The target was ribosome maturation factor RimM from Actinomycetes: MTQVQVGRIGRPHGVRGEVTVTPQTDDPDTRFAAGSVLVTEPAGRGPLTVAGSRRSGGVLVVAFAGVPDRTAAEQLRGTVLTVDSDELPEPTDDDEFYDHQLVGLAVHDEAGELLGQVTGVLHPPAAPVLEVARPDGSEELVPFVRAIVPVVDLAAGRLVVTPPDGMFAR

The starting antibody Fv, numbered sequentially along each chain, was: VH: EVQLVESGGGLVQPKGSLKLSCAASGFTFSKYSMNWVRQAPGKGLEWVARIRSKSDNYVTYYADSVKDRFTISRDDSQSMLYLQMNNLKTEDTAMYYCVRGFMDYWGQGTSVTVSS VL: DIQMTQSPASLSASVGETVTITCRASGNINNWLAWFQQKQGKSPQLLVYNAKVLQDGVPSRFSGSGSGTQYSLKINSLQPEDFGSYYCQHMYGTPWTFGGGTKLEIK

Predicted complex (target, then binder):
């Protein structure tokens, strides 16, 4: 596992929590695709899940799950973003599921432990993000991509996640 | 196949101590939270304590009826769950079950009788 | 602390009947509810979790429903192996309290 720096967060962009990112990768479209989970330096600011990305005037603008406004975005300025060089996001085909089919599903890890339940679905530009309630009342945002959600079993009422390290760690 | 095997139960006098053990096999023990649940003779079920996995920093929770008297612990290298029971009372008399995660697998139980 | 009130405490039914057991929570438990079956002399076994999700290996004649503070377990077309005791439990914040149980007996 090799951590590769892929970018640095700049200033807030707009009022909806987007930030500018200075890319430090040859493949920003892959690294900042929706569902990408990026490790942060400092570690306490992350990990961050990409909800979507776009170019605005030649500048890469990224929306991160859980960053809803300019105040939250300002707290991320200067954060260094890294990724495991072996991981590439692959979106789940979102034509296969309506939101109401996903809400209420139990969320299990690969070992079979119950992690939570789906309470909602967000639709940033590139791919859906699952809102997962934890038993303690906290919420985790889970990119709806095959690398993180390899199994959805509507008949059984559950899905399986393979989250990156740190995703369900409080 | 998931197996949970409790041991260490027995007869103990009030104010005494006892340590229960649970040997786990057939799953990745270190990735699961674990629980103790008890059932007094002829009565219903009572959740006693929970310990979370290493990735959740081993956070522990206790029922009010046992708080400050019982200590849940685990040894992930040996796949063992423990319950240290101190200052035992007659109302602690029960079958004690080792229970995985969000209650999906239960051991056979070990009996604890607190009687003078 | 959230208390679970389970009803009825006992229930007699015949093979082939449909029965419903209910649990009421003293506060909103947000579907963090499980149902268990315990046959005499045996450990409990999980039937339903997250209010509505069937545990692997549980027959489809079992179903859970409800939300908020009120939850039900329905058993369609009772079989001889379904007689025993049933418990609900919430898992919305500790303590994870159980209902008082329902003894389901053959008529």
């Amino acid at each position: 596992m090799t951590q590769v720096q892929v970018g640095r967060i700049g200033r807030p962009h707009g009022v909806r929590g987007e930030v500018t990112v200075t890319p430090q990768t040859d493949d920003p479209d892959t690294r900042f695709a929706a569902g990408s989970v990026l490790v942060t330096e400092p570690a306490g600011r992350g990990p961050l899940t990409v909800a979507g990305s776009r170019r605005s005037g030649g500048v890469l603008v990224v929306a991160f799950a859980g960053v809803p406004d300019r105040t939250a975005a300002e707290q991320l300025r200067g954060t260094v973003l890294t990724v495991d060089s072996d991981e590439l996001p692959e979106p789940t085909d979102d034509d296969e599921f309506y939101d109401h089919q996903l809400v209420g599903l139990a969320v299990h890890d690969e070992a079979g432990e119950l992690l939570g339940q789906v309470t909602g679905v967000l639709h940033p530009p590139a791919a859906p993000v699952l809102e997962v309630a934890r038993p303690d009342g906290s919420e985790e945002l889970v990119p709806f991509v095959r690398a993180i959600v390899p199994v959805v079993d509507l008949a059984a009422g559950r899905l399986v996640v393979t989250p990156p390290d740190g995703m369900f760690a409080r | 196949e998931v197996q949970l095997v409790e041991s260490g139960g027995g007869l103990v006098q009030p104010k005494g101590s006892l340590k229960l053990s649970c040997a786990a096999s057939g799953f990745t023990f270190s990735k699961y939270s674990m629980n103790w649940v008890r059932q007094a003779p002829g009565k219903g079920l009572e959740w006693v304590a929970r310990i979370r996995s290493k990735s959740d920093n081993y956070v522990t929770y206790y029922a009010d009826s046992v708080k400050d008297r019982f200590t849940i612990s685990r040894d992930d290298s040996q796949s063992m769950l423990y319950l240290q029971m101190n200052n035992l009372k007659t109302e602690d008399t029960a079958m004690y079950y080792c229970v995985r995660g969000f209650m999906d697998y239960w051991g056979q139980g070990t009996s604890v009788t607190v009687s003078s | 602390d959230i208390q679970m009130t389970q009803s009825p405490a006992s229930l007699s039914a015949s093979v082939g009947e449909t029965v419903t057991i209910t649990c009421r929570a003293s506060g909103n438990i947000n579907n963090w509810l499980a149902w268990f079956q315990q046959k005499q002399g045996k450990s409990p076994q999980l039937l339903v979790y997250n209010a509505k999700v069937l545990q692997d290996g549980v027959p489809s004649r079992f179903s859970g429903s409800g939300s908020g503070t009120q939850y039900s377990l329905k058993i369609n077309s009772l079989q001889p192996e379904d007689f025993g005791s049933y418990y609900c439990q919430h898992m919305y914040g500790t303590p994870w309290t159980f209902g008082g149980g329902t003894k389901l007996e053959i008529k």

All structures and effects described here were computed, and none was measured experimentally.

## Trial 1: VH 31 and VL 49

VH Lys31→Arg with VL Tyr49→His was predicted to weaken binding greatly. Lys31, in CDR-H1, had rested against target Ala111. The framework residue Tyr49 had lain against target Ala106, His108 and Leu114 and hydrogen-bonded to His108 and Arg158. The variant could not be placed reliably. The shorter histidine may have lacked tyrosine's reach, although the arginine could also have contributed.

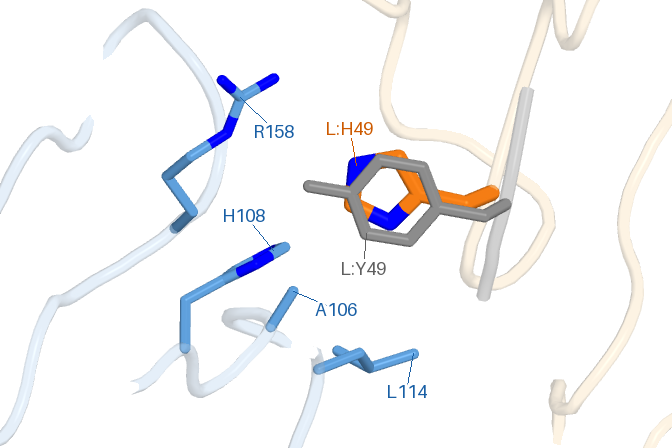
VL Tyr49→His is overlaid on the earlier pose near target Ala106, His108, Leu114 and Arg158, with the old side chain gray, the new one orange and the target blue. Throughout, dashed lines are the polar contacts of just the one model drawn; the discussion ignores those that don't recur across predictions.

## Trial 2: VH 32 and VL 53

Combining VH Tyr32→His and VL Val53→Ile gave a better predicted binder, which became the running best. In CDR-H1, histidine kept tyrosine's hydrogen bond to the target Ala111 backbone and still lay against Ala111 and Glu113, but lost the Glu113 hydrogen bond and the Gly112 contact. In CDR-L2, isoleucine retained target Ala106 but not Gly157. VH Phe102 exchanged target Glu113 and Pro135 for His108. These changes, mostly losses, did not explain the gain.

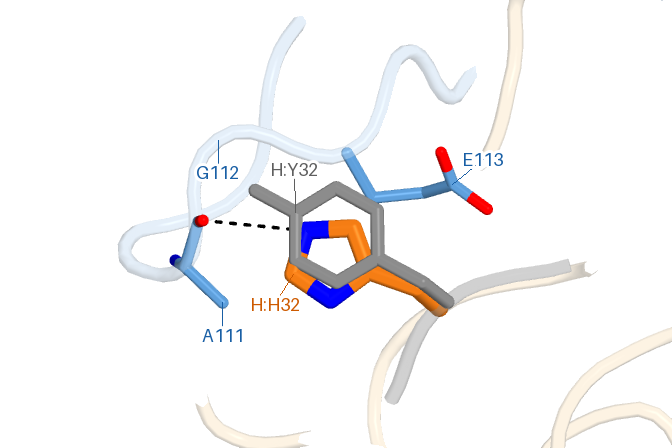
VH Tyr32→His is shown beside target Ala111, Gly112 and Glu113.

## Trial 3: VL 32 and 50

Predicted binding was far weaker with VL Trp32→His and Asn50→Ile. Trp32, in CDR-L1, had spread across target Gly116, Gln117, Arg134 and Pro135, whereas Asn50, in CDR-L2, had only grazed the target. No dependable binding mode emerged. Losing the broad indole surface was a plausible cause, though inseparable from the loss of the polar asparagine.

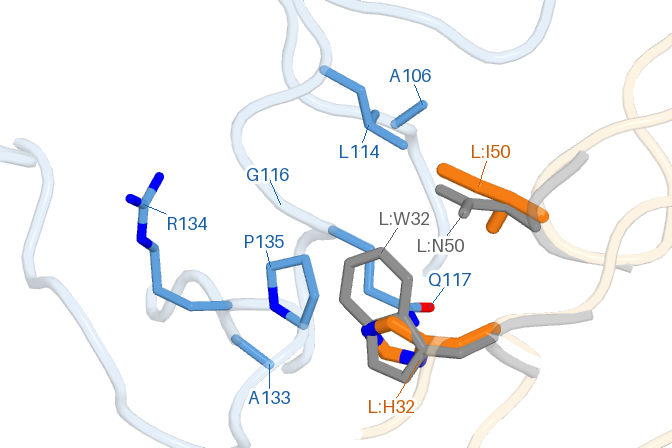
VL Trp32→His and Asn50→Ile are overlaid on the earlier pose near target Leu114, Gly116, Gln117, Arg134 and Pro135.

## Trial 4: VH 57 and VL 91

VH Asn57→Ser with VL Met91→Gln was predicted to boost binding, and both were carried forward. Position 57, in CDR-H2, made no lasting contact before or after, and position 91, in CDR-L3, only brushed target Pro135 in either form. Elsewhere, VH His32 gained contact with target Gly112 and a hydrogen bond to Glu113, while easing away from Ala111. VH Phe102 returned from target His108 to Pro135, and VL Ile53 left Ala106. The benefit was therefore probably indirect.

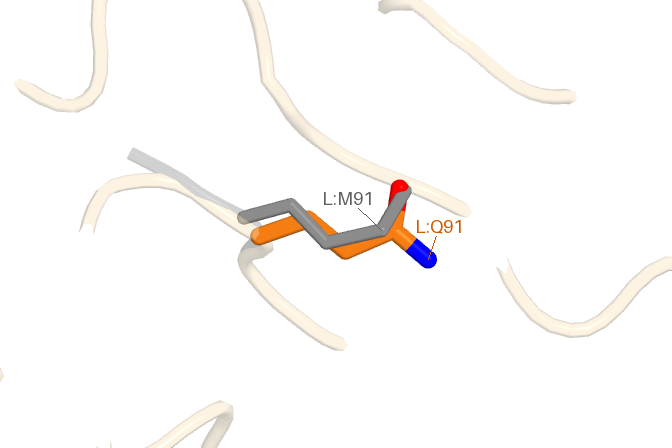
VL Met91→Gln is shown, with no target residue near enough to draw.

## Trial 5: VH 52 and VL 30

VH Arg52→Met and VL Asn30→Gln together made a much poorer predicted binder. Arg52, in CDR-H2, had sat near the like charge of target Arg134, and Asn30, in CDR-L1, had formed a backbone hydrogen bond with target Gln117. Removing a possible repulsion might have seemed helpful, and glutamine could in principle keep a backbone bond, so the old contacts did not account for the variant's uncertain placement.

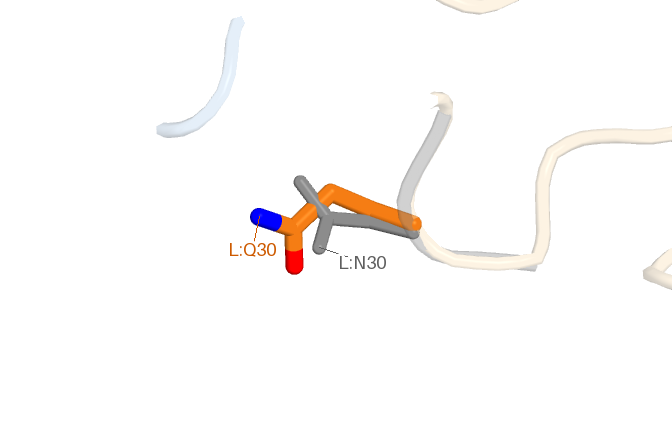
VL Asn30→Gln is overlaid on the earlier pose, with no target residue within drawing range.

## Trial 6: VH 56 and 102

The pair VH Asp56→Met and Phe102→Ile was predicted to diminish binding sharply. Asp56, in CDR-H2, had skimmed target Phe168 and Ala169, but the Fv now bound differently, with methionine against Glu131, Glu139, Glu140 and Leu141. In CDR-H3, isoleucine kept target Pro135 but lost Leu114, suggesting that a branched side chain spanned this hydrophobic patch less well than a ring. Either substitution could have driven the rearrangement.

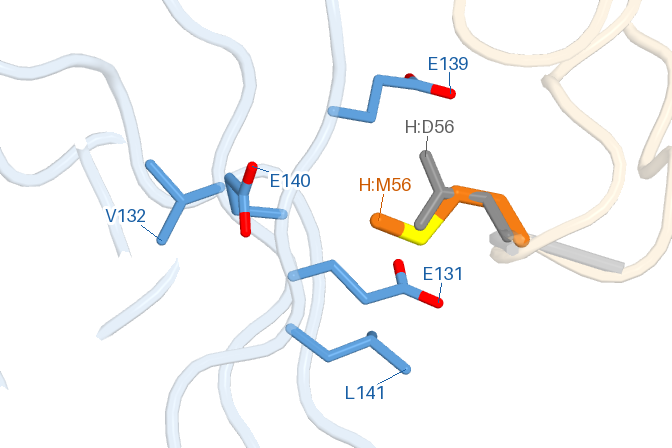
VH Asp56→Met is shown near target Glu131, Glu139, Glu140 and Leu141, with the old binder overlaid on the new pose.

## Trial 7: VH 102 and VL 50

With VH Phe102→Met and VL Asn50→His, predicted binding was much weaker. In the running best, Phe102 lay against target Leu114 and Pro135, and Asn50 against Gln117. The variant had no trustworthy placement. Flexible methionine may have been a poor replacement for a flat ring, or histidine may have crowded Gln117.

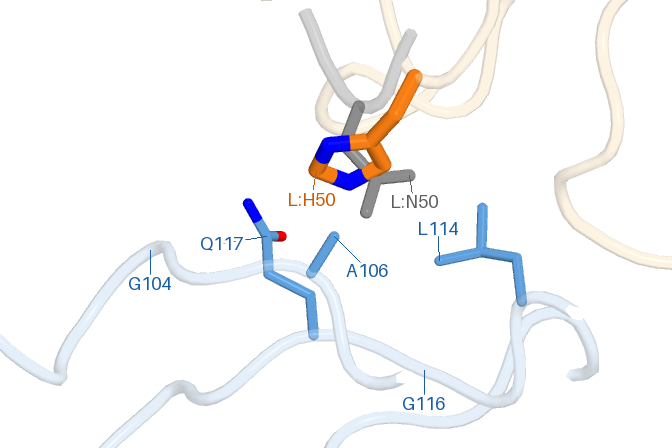
VL Asn50→His is shown with target Gly104, Ala106, Leu114, Gly116 and Gln117.

## Trial 8: VH 55

VH Ser55→Leu left predicted binding essentially unchanged and was not retained. Neither side chain at this CDR-H2 position engaged the target consistently, so the added hydrophobic surface apparently had no partner.

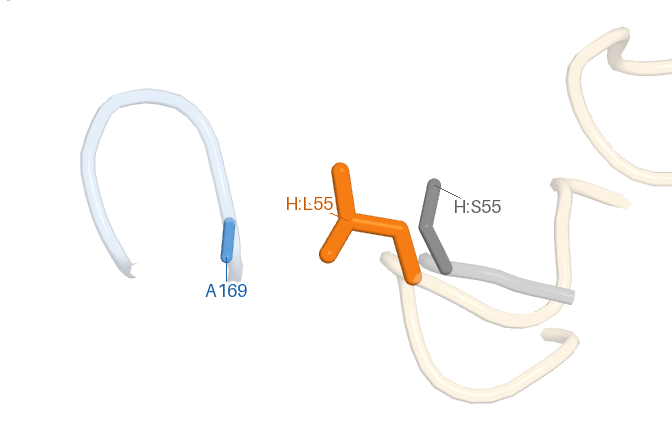
VH Ser55→Leu is shown near target Ala169.

## Trial 9: VH 33 and 50

VH Ser33→Phe with Arg50→Thr was predicted to weaken binding severely. Ser33, in CDR-H1, had hydrogen-bonded to target Glu113 through both backbone and side chain. The Fv shifted, and phenylalanine instead met target Ala133, Gly137 and Glu139, bonding backbone to backbone with Gly137. VH Lys31 and His32 lost their hold on target Ala111 and Gly112. Position 50 had no persistent contact in either form. A bulky ring unable to replace serine's hydroxyl probably dislodged CDR-H1, although an indirect effect of threonine remained possible.

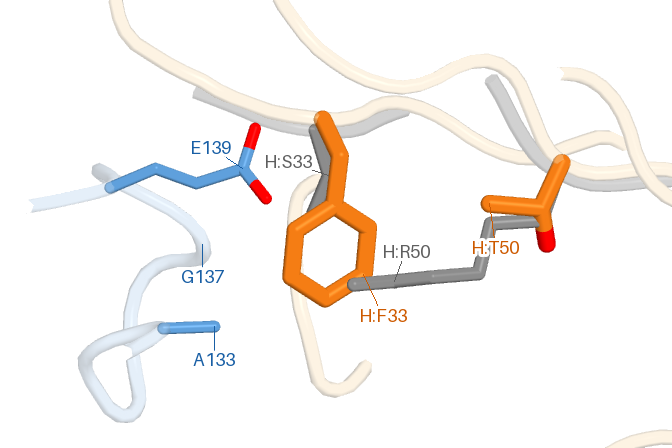
VH Ser33→Phe and Arg50→Thr are shown with target Ala133, Gly137 and Glu139, with the old binder overlaid on the new pose.

## Trial 10: VH 32 and VL 56

Introducing VH His32→Phe and VL Asp56→Lys produced a far poorer predicted binder. His32 had hydrogen-bonded to target Glu113 and the Ala111 backbone, and Asp56, in CDR-L2, had formed a salt bridge with target Arg158. The new arrangement could not be modelled reliably. Phenylalanine lacks the polar groups of histidine and tyrosine, and lysine would bring a like charge toward Arg158; either could have been responsible.

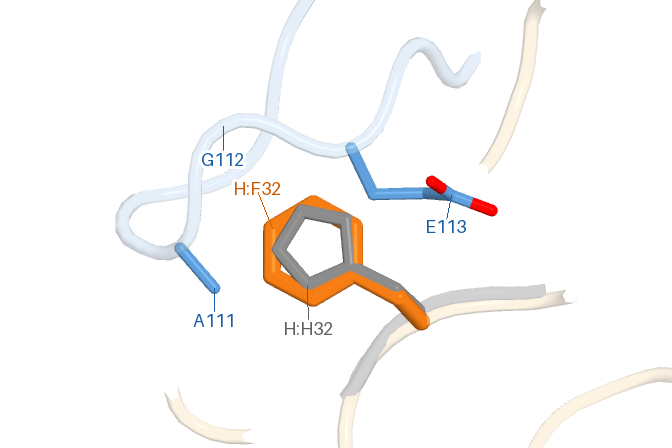
VH His32→Phe is overlaid on the earlier pose beside target Ala111, Gly112 and Glu113.

## Trial 11: VL 50 and 92

VL Asn50→Tyr with Tyr92→Lys was predicted to diminish binding greatly. Asn50 had adjoined target Gln117, and Tyr92, in CDR-L3, had covered target Pro135 and Gly137. No convincing complex was obtained. Lysine may have suited the proline surface poorly. Every replacement of Asn50 so far had also fared badly, hinting at limited room, but none was tested alone.

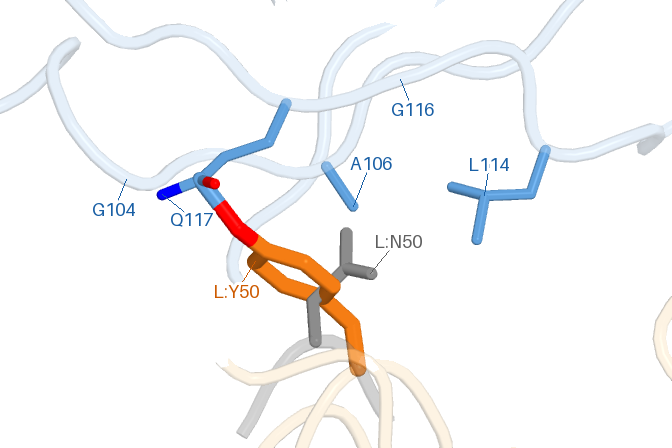
VL Asn50→Tyr is shown with target Gly104, Ala106, Leu114, Gly116 and Gln117.

## Trial 12: VH 33 and VL 56

Predicted binding was weaker with VH Ser33→Asn and VL Asp56→Ser. Asparagine preserved the hydrogen bonding to target Glu113, but neighbouring VH His32 lost its own bond to Glu113 and its Gly112 contact, and VH Phe102 moved from target Pro135 to His108. Serine gave up the salt bridge and only grazed target Arg158. The larger asparagine may have unsettled CDR-H1, but the two effects could not be separated.

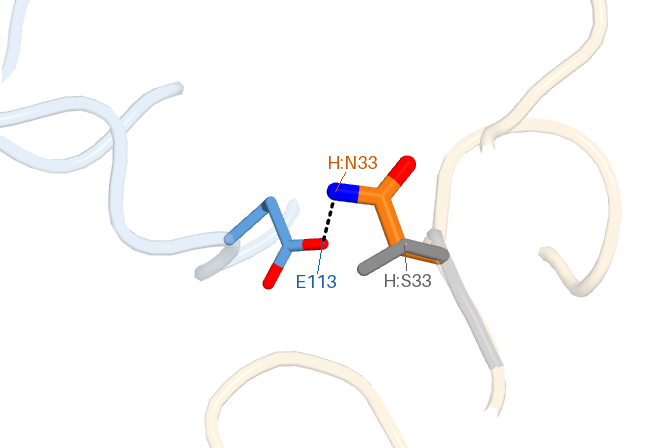
VH Ser33→Asn is shown beside target Glu113, with the old binder overlaid on the new pose.

## Trial 13: VL 31 and 92

VL Asn31→Gln with Tyr92→Ile was a poorer predicted binder. Position 31, in CDR-L1, stayed in marginal contact with target Gln117. Isoleucine only skimmed target Pro135 and Asp136, where tyrosine had lain against Pro135 and Gly137. Aromatic rings stack well on proline, so losing the ring was the likelier cause.

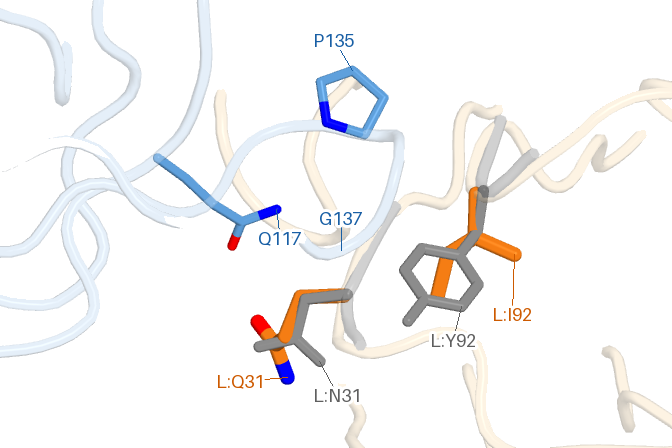
VL Tyr92→Ile and Asn31→Gln are shown with target Gln117, Pro135 and Gly137.

## Trial 14: VL 56

VL Asp56→Tyr was predicted to strengthen binding and became the running best. The salt bridge to target Arg158 disappeared, and tyrosine made only glancing contact with that residue. The contacts did not explain the gain, but this lone substitution showed that the salt bridge was dispensable in the model. Its loss alone therefore probably did not explain the lysine and serine variants.

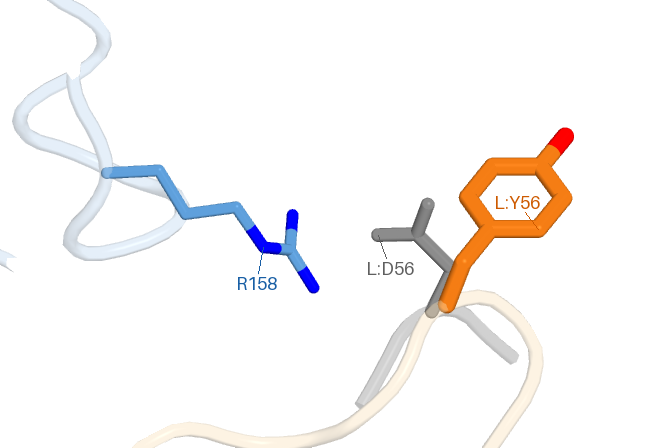
VL Asp56→Tyr is shown beside target Arg158.

## What the predictions favored

The best design overall carried VH Tyr32→His and Asn57→Ser, and VL Val53→Ile, Asp56→Tyr and Met91→Gln. It was a far better predicted binder than the start, with an interface modelled at moderate confidence.

Its sequence was: VH: EVQLVESGGGLVQPKGSLKLSCAASGFTFSKHSMNWVRQAPGKGLEWVARIRSKSDSYVTYYADSVKDRFTISRDDSQSMLYLQMNNLKTEDTAMYYCVRGFMDYWGQGTSVTVSS VL: DIQMTQSPASLSASVGETVTITCRASGNINNWLAWFQQKQGKSPQLLVYNAKILQYGVPSRFSGSGSGTQYSLKINSLQPEDFGSYYCQHQYGTPWTFGGGTKLEIK

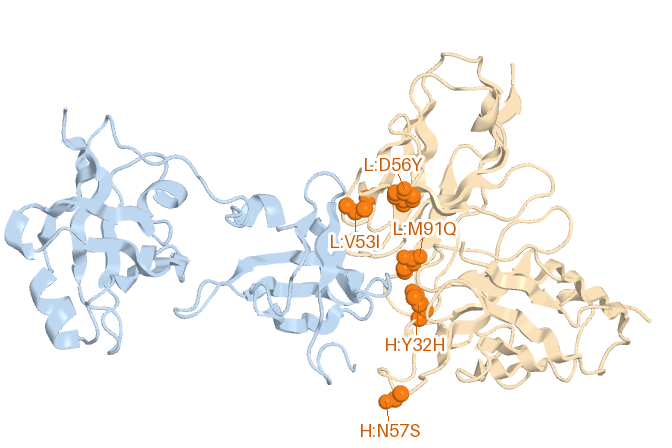
The final complex is shown with the target pale blue, the binder pale orange and the substituted side chains as orange spheres.

The predictions favored polar recognition of the target's Ala111–Glu113 loop, with a hydrogen-bonding ring at VH 32 and a small serine at VH 33. They favored aromatic cover for the surface around target Leu114 and Pro135, supplied by VH Phe102, VL Trp32 and VL Tyr92. VL Tyr49 combined such cover with hydrogen bonds to target His108 and Arg158. Around Arg158, VL Leu54 provided a backbone bond, Ile53 provided nonpolar contact, and tyrosine was preferred to aspartate at VL 56.

The predictions disfavored variants that replaced VL Trp32, Tyr49, Tyr92 or VH Phe102, enlarged VH Ser33, or altered VL Asn50 beside target Gln117. The same held for those that exchanged VH Arg52 or VL Asn30, or put lysine near target Arg158. Because all these substitutions were tested in pairs, each individual preference remained an inference.